# Nanobody design against a RelE/ParE family toxin

The target is a bacterial type II toxin-antitoxin system RelE/ParE family toxin.

Target sequence: MTYRVQIQPPAAEDLDAAYRWIAERSPGSAARWLDGASRAIQTLSRFPERCPLAPEHDAFQEVIRQLLYGDYRVLFTVDGSQVRVLHVRHGARRYLTPEYSSLSDA

Starting nanobody (VHH), numbered sequentially along the chain: DVQLQASGGGSVQAGGSLRLSCVASQNISGFYFNGWYRQVPGSQRERVALILSFLFVYAGSVEGRFTISRDNAKNSIYLQMNNLKPEDSAVYYCRAGGHKEYWGQGTQVTVSS

Predicted complex (target, then binder):
């Protein structure tokens, strides 16, 4: 079964911010990182439920999974035949909670 | 330094279509962030559609109606807007960039009911 992978606006902002942070130090590394992150995200079109539940699952009482790419966590949900990518966060950042952010997309 | 020229805006009745174009002054094949934003007076600029590397991102309000595309040979980014609604009325700005970020000056879209 092939899923339609949808990048939600907050996740796009996360990717943009991470790219810019890396690029200030190394534009070449930022390009390679974004390309690799994009390829990893596209793998969610098949067997997305292979990815384990994210720690955020407990805080939000929602089925939220994570895909690891290097030092980053890709947070997503599976809804029917869609994968909705909610956030891309550096693993050293604290986990999302309802008090700090919304998982709802725009 | 890259210049972006946005065009293709105009007035259209609800249900109509428009195609926006953004032409860059130089090669954009190495740019990883290409997209369209829009702004209604008094509001923050909102993300409409992006190409991130080879991923496509749409705001929920436009998904299924708008299609972003890129033509590297023409140094251009396009936004095909179908089934337009009055809520789509705004100034549309194109963005392109990689290490540095560039913005066009905008093109007005007005959708009347």
């Amino acid at each position: 079964m092939t899923y339609r992978v949808q990048i939600q606006p907050p996740a796009a902002e996360d990717l943009d911010a991470a790219y810019r942070w890396i690029a200030e130090r190394s534009p070449g590394s930022a390009a390679r990182w974004l390309d690799g992150a994009s390829r990893a995200i596209q793998t969610l079109s098949r067997f997305p439920e292979r990815c384990p539940l994210a720690p955020e699952h407990d805080a939000f009482q929602e089925v939220i999974r994570q895909l690891l790419y290097g030092d980053y966590r890709v947070l997503f949900t599976v809804d029917g035949s869609q994968v909705r990518v909610l956030h891309v966060r550096h693993g050293a950042r604290r986990y999302l909670t309802p008090e700090y952010s919304s998982l709802s997309d725009a | 330094d890259v210049q972006l020229q946005a065009s293709g805006g105009g007035s259209v009745q609800a249900g109509g279509s428009l195609r926006l174009s953004c032409v860059a002054s130089q090669n954009i094949s190495g740019f990883y962030f290409n997209g369209w934003y829009r702004q209604v007076p008094g509001s923050q600029r909102e993300r409409v559609a992006l190409i991130l590397s080879f991923l496509f991102v749409y705001a929920g309000s436009v998904e299924g109606r708008f299609t972003i595309s890129r033509d590297n040979a023409k140094n251009s980014i396009y936004l095909q807007m179908n089934n337009l609604k009055p809520e789509d009325s705004a100034v549309y700005y194109c963005r392109a960039g990689g290490h540095k970020e560039y913005w066009g000056q905008g093109t007005q879209v007005t959708v009347s009911s």

All structures here are modeled, and every binding outcome is a prediction drawn from them rather than a measurement.

## 1. Y32V

Binder Y32, in CDR1, packs against target helix residues A31 and L34. Versus the starting design, the Y32V variant is predicted to be the stronger binder, and it becomes the current lead.

V32 keeps the contact with target L34 and trades A31 for Y19. Binder L52 also reaches target L34, while binder F33 loses target L15. Removing the bulky ring may let the neighboring side chains settle more comfortably against this largely hydrophobic surface.

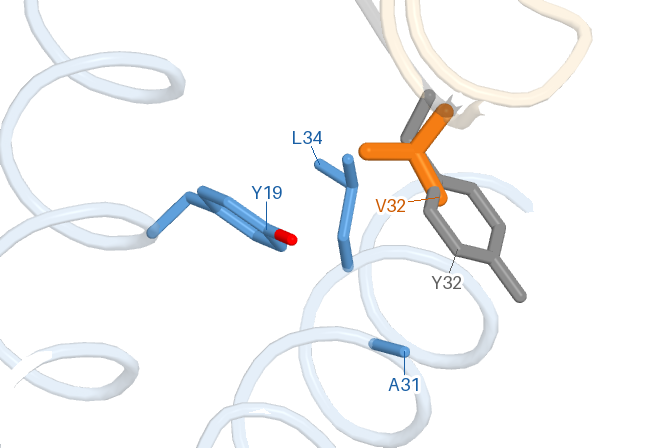
Y32V with target Y19, A31 and L34; in the close-ups the old side chain is gray, the new one orange and target residues blue. Each close-up shows one of several predicted models, with close polar atoms joined by dashes; the discussion ignores those that don't recur across predictions.

## 2. S53Y

Binder S53, in CDR2, rests against target L34. The modeled interface after S53Y is less stable, so the substitution is dropped.

Y53 touches target L34 and D35 and hydrogen bonds to D35, but binder H99 loses its contact with target P27. A large, rigid ring may be hard to fit against this helix without shifting the binder, at a cost the new hydrogen bond does not repay.

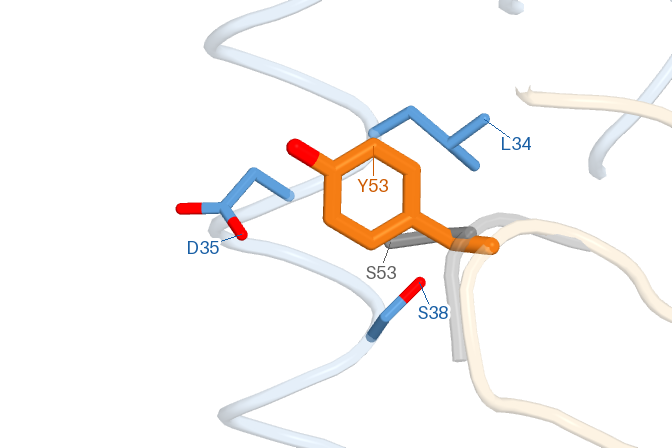
S53Y with target L34, D35 and S38.

## 3. S53M

The same serine, lying against target L34, now becomes methionine. The model suggests that S53M leaves affinity about where it was, and the current lead keeps S53.

M53 packs against target L34 and D35 with no contacts lost elsewhere. Its flexible, unbranched chain can probably adapt where tyrosine cannot, though a nonpolar group has little to gain beside an aspartate.

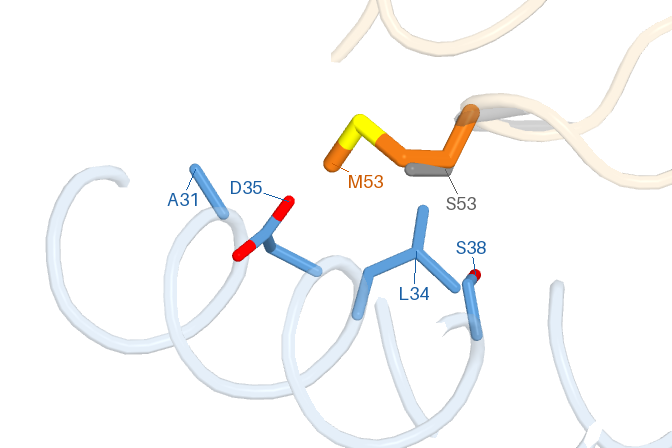
S53M with target A31, L34, D35 and S38.

## 4. F54I

Binder F54, in CDR2, lies across target helix residues S38, R39 and Q42. With F54I applied, predicted binding is enhanced, and this variant becomes the current lead.

I54 keeps target S38 and R39, while the contact with Q42 drops away in this model. Since nothing new is touched, the contacts alone do not explain the gain. This polar stretch of helix may simply accommodate a smaller side chain more easily than a phenyl ring.

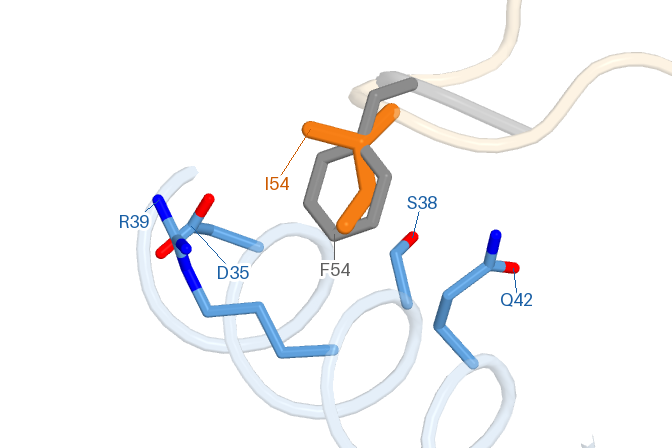
F54I with target D35, S38, R39 and Q42.

## 5. V32R, F33V and H99R

In CDR1, binder V32 touches target Y19 and L34, and binder F33 touches target D16 and Y19. In CDR3, binder H99 packs against target A23 and P27 and makes a backbone hydrogen bond to Y19. By the model's reckoning, the variant with V32R, F33V and H99R is a stronger binder than the current lead, and all three substitutions carry forward.

R32 packs against target Y19, A31 and D35, forms a salt bridge with D35 and makes a backbone hydrogen bond to Y19. V33 keeps only target Y19, and R99 only target P27. Binder S53 gains a hydrogen bond to target D35. Binder L52 leaves target L34, picks up D16 and makes a backbone hydrogen bond to S38.

Arginine suits this spot chemically, since its long stem can lie along nonpolar groups while its tip pairs with aspartate. The smaller V33 may also allow a closer approach. The substitutions arrive together, however, so none can be credited alone.

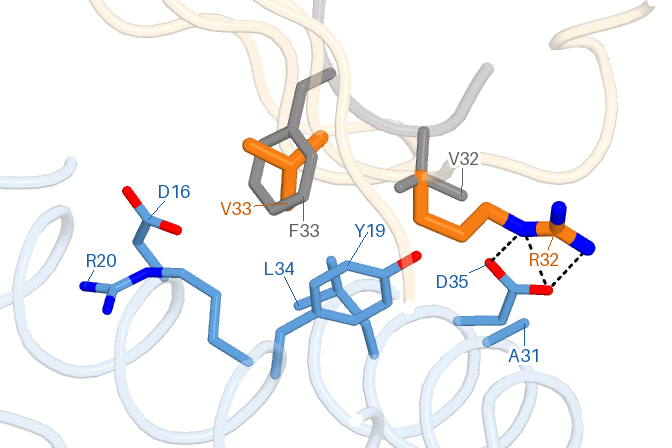
V32R and F33V with target D16, Y19, R20, A31, L34 and D35.

## 6. L55Y

Binder L55, in CDR2, sits between target strand residue I7 and helix residues S38, I41 and Q42. Versus the current lead, the L55Y variant is predicted to be the weaker binder, and L55 stays.

Y55 keeps target I7, S38 and I41, reaches V5 and hydrogen bonds to Q42, including its backbone. Elsewhere, binder L52 loses its hydrogen bond to target S38, binder I54 leaves target R39, and binder framework residue E63 loses its salt bridge with target R4. The longer ring probably displaces its neighbors from a groove that leucine already fills well.

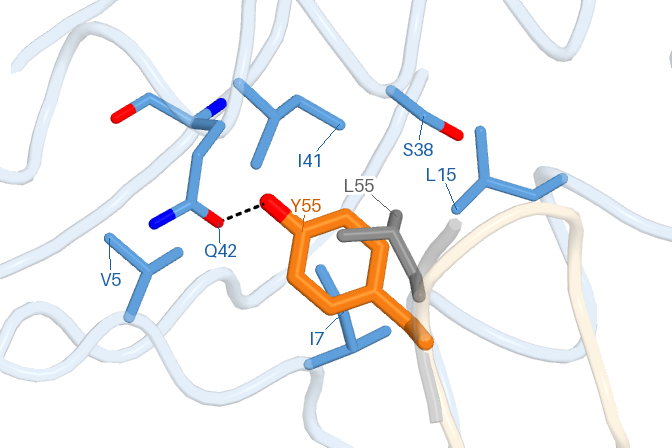
L55Y with target V5, I7, L15, S38, I41 and Q42.

## 7. V57S

Binder V57, in CDR2, packs against target I7 and A12. The modeled interface after V57S is about as stable as before, and the current lead is unchanged.

S57 gives up target A12 but still touches I7 and hydrogen bonds to its backbone. Binder R47 gains packing against target E13 and binder R99 against target A23, while binder G97 loses its backbone hydrogen bond to target Y19. A small polar residue can apparently offset lost hydrophobic contact by pairing with the strand's backbone.

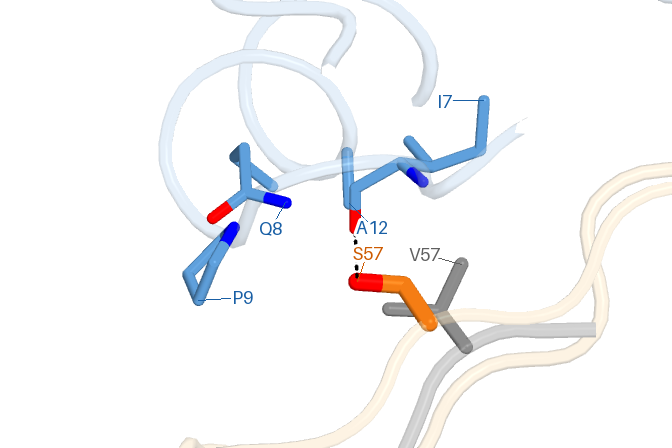
V57S with target I7, Q8, P9 and A12.

## 8. V57S, G97V and G98L

Binder V57 touches target I7 and A12. In CDR3, binder G97 makes a backbone hydrogen bond to target Y19, and binder G98 only grazes target Y19 and A23. The model suggests that V57S, G97V and G98L together leave affinity essentially unchanged, and none is kept.

S57 again bonds to the backbone of target I7. V97 packs against target Y19 in place of the hydrogen bond, and L98 stays as peripheral as the glycine. Binder E101 loses its packing and salt bridge with target R20. Because V57S alone is also neutral, the CDR3 pair seems to add nothing overall, perhaps because its gains and losses cancel.

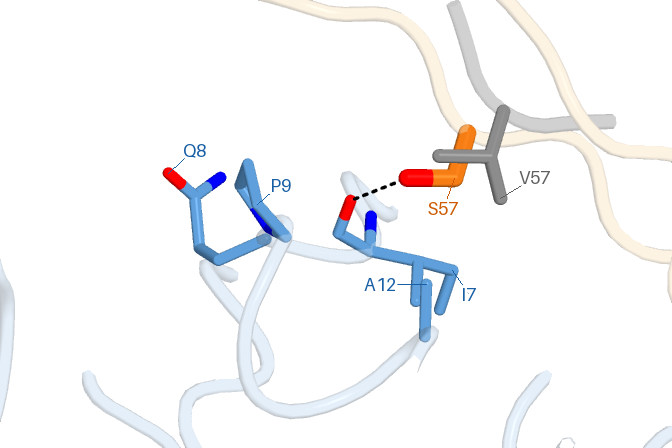
V57S with target I7, Q8, P9 and A12.

## 9. F31W

Binder F31, in CDR1, makes only glancing contact with target Y19. With F31W applied, binding is expected to be maintained, and the current lead keeps F31.

W31 also just brushes target Y19, and binder G97 loses its hydrogen bond to that residue. The position probably lies too far toward the rim for a larger ring to bury useful surface.

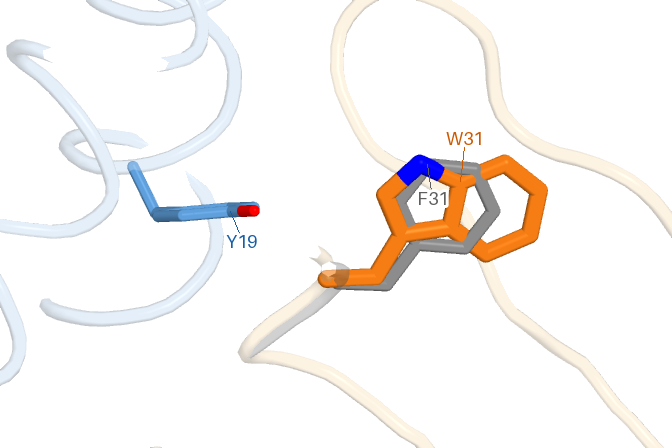
F31W with target Y19.

## 10. V33I

Binder V33, in CDR1, packs against target Y19. By the model's reckoning, the V33I variant is a weaker binder than the current lead, so V33 stays.

I33 reaches target D16 and L34 as well as Y19. However, binder R32 and G97 lose their backbone hydrogen bonds to target Y19, and binder L52 leaves target D16. Even one added carbon may act as a spacer here. That fits the earlier gain when phenylalanine gave way to valine, although other substitutions accompanied that one.

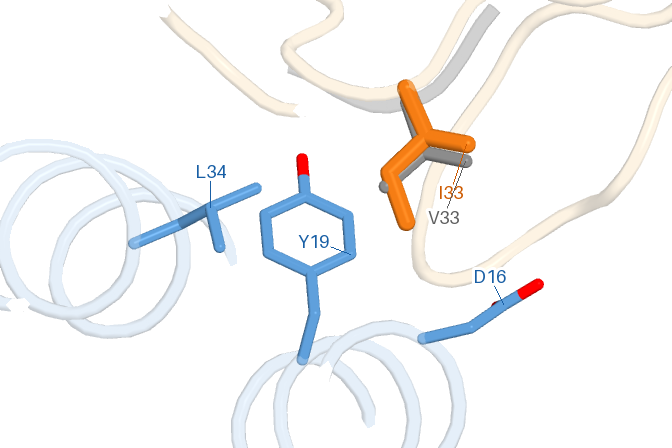
V33I with target D16, Y19 and L34.

## 11. I54S

In the current lead, binder I54 touches target S38, R39 and Q42. Versus that design, the I54S variant is predicted to be an equally good binder, and it is not adopted.

S54 exchanges the packing for hydrogen bonds to target Q42, through both its backbone and its side chain. This polar patch seems to accept either modest packing or hydrogen bonding, with little need for an aromatic ring.

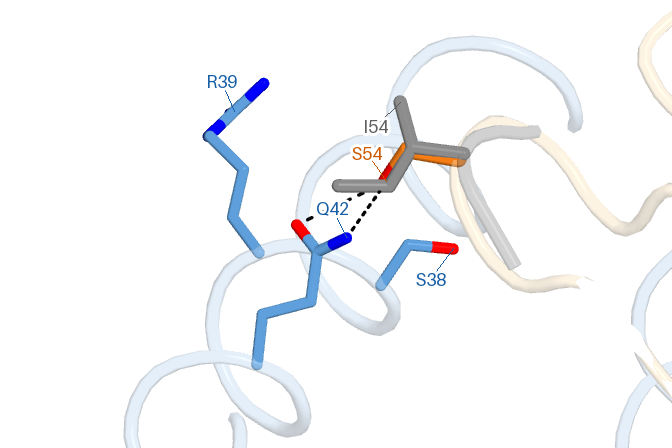
I54S with target S38, R39 and Q42.

## 12. L50Y

Binder L50, in CDR2, has no consistent contact with the target. The modeled interface after L50Y is much less stable, and the substitution is dropped.

Y50 reaches target A12, and binder R47 gains packing against target E13. As with V33I, binder R32 and G97 lose their hydrogen bonds to target Y19, and binder L52 leaves target D16. The ring probably props the binder away from this helix, so the apparent gap is not room to be filled freely.

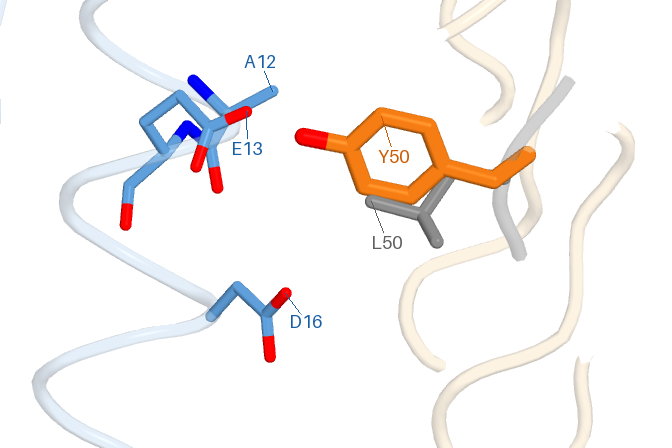
L50Y with target A12, E13 and D16.

## 13. V57K

Binder V57, which packs against target I7 and A12, now becomes lysine. The model suggests that V57K leaves affinity far lower than before, and V57 stays.

The variant cannot be placed on the target with confidence, so its contacts are unknown. Valine and serine both fit here, which suggests that a long, charged side chain is too large for the site or too costly to bury in it.

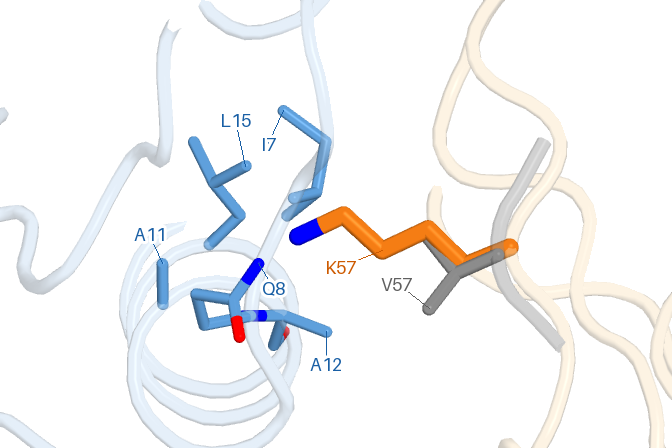
V57K laid onto the earlier design's pose, with target I7, Q8, A11, A12 and L15.

## 14. S53T

Binder S53 now touches target L34 and hydrogen bonds to target D35. With S53T applied, predicted binding is sharply reduced, and the current lead keeps S53.

T53 packs against target L34 and D35 but lacks the hydrogen bond. Binder L52 leaves target D16, and binder G97 loses its bond to target Y19. Branching next to the backbone may crowd the site and turn the hydroxyl away. Unbranched methionine is tolerated in trial 3, though in an earlier design without this hydrogen bond.

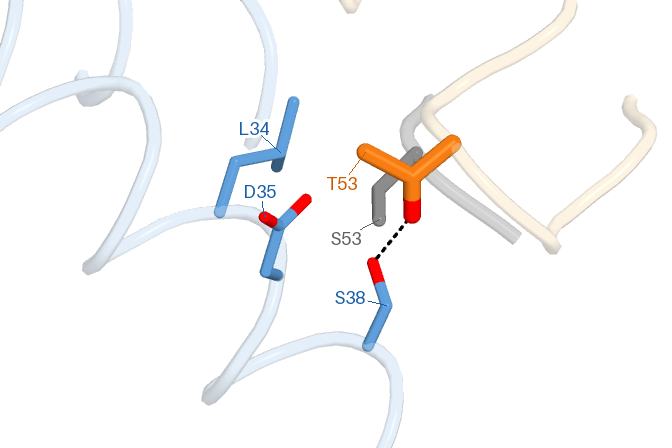
S53T with target L34, D35 and S38.

## 15. R99E

Binder R99, in CDR3, packs against target P27. By the model's reckoning, the R99E variant is about as good a binder as the current lead, which keeps R99.

E99 touches target A23 instead. Neither side chain forms a salt bridge with the target, which probably explains why reversing the charge matters so little.

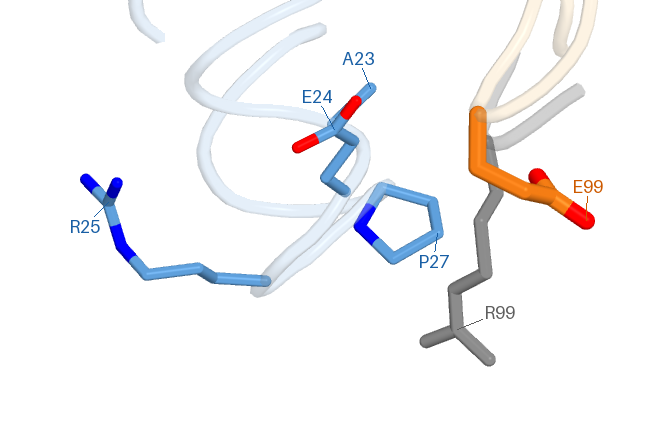
R99E with target A23, E24, R25 and P27.

## 16. G98T

Binder G98, in CDR3, lies at the fringe of target Y19 and A23. Versus the current lead, the G98T variant is predicted to bind about equally well, and it is not kept.

T98 packs against target Y19, and binder R99 gains target A23 and E24, while binder G97 loses its bond to target Y19. This loop appears able to exchange peripheral contacts with little net effect.

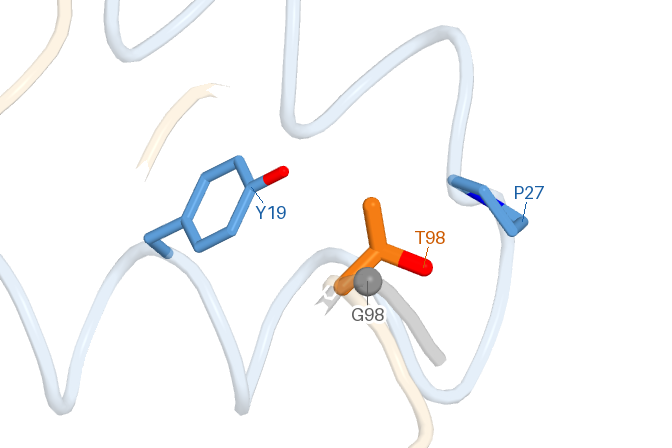
G98T with target Y19 and P27.

## The final design and what the target favors

The best design overall comes from trial 5 and differs from the start by Y32R, F33V, F54I and H99R. It is predicted to bind far better than the starting nanobody, and its interface is modeled with confidence.

Final sequence: DVQLQASGGGSVQAGGSLRLSCVASQNISGFRVNGWYRQVPGSQRERVALILSILFVYAGSVEGRFTISRDNAKNSIYLQMNNLKPEDSAVYYCRAGGRKEYWGQGTQVTVSS

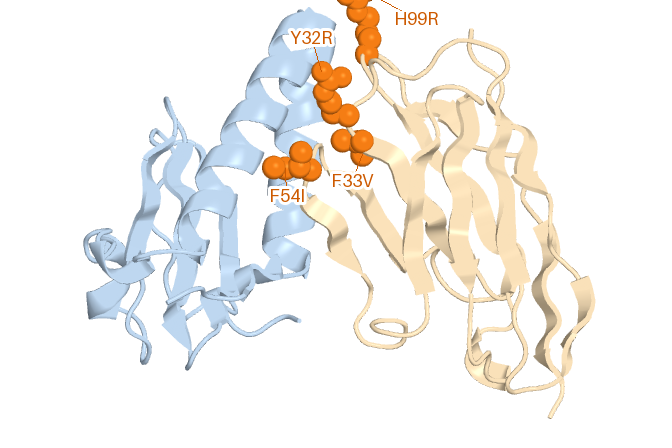
The final complex, with the target pale blue, the binder pale orange and side chains that differ from the start as orange spheres.

The predictions favor a close fit built on CDR1 and CDR2. In CDR1, that means arginine at binder position 32, spanning target Y19 to D35, beside a compact valine at 33, a pairing supported as part of a combined change. In CDR2, it means serine at 53 to meet target D35 and leucine at 55 between target I7 and I41. Position 54 accepts isoleucine or serine, and 57 a small residue such as valine or serine.

Binder L52, against target A12, L15 and D16, is never varied, but every variant that loses its D16 contact fares worse in the model. Binder R47, E63, R95 and E101, also unvaried, form salt bridges with target E13, R4, D16 and R20, respectively. Binder positions 31 and 97 to 99 tolerate the substitutions tried, and the hydrogen bond from G97 appears dispensable.

The predictions disfavor tyrosine at binder positions 50, 53 and 55, lysine at 57, and even the small enlargements V33I and S53T. Extra contacts from a bigger side chain are not expected to help when they cost its neighbors their fit.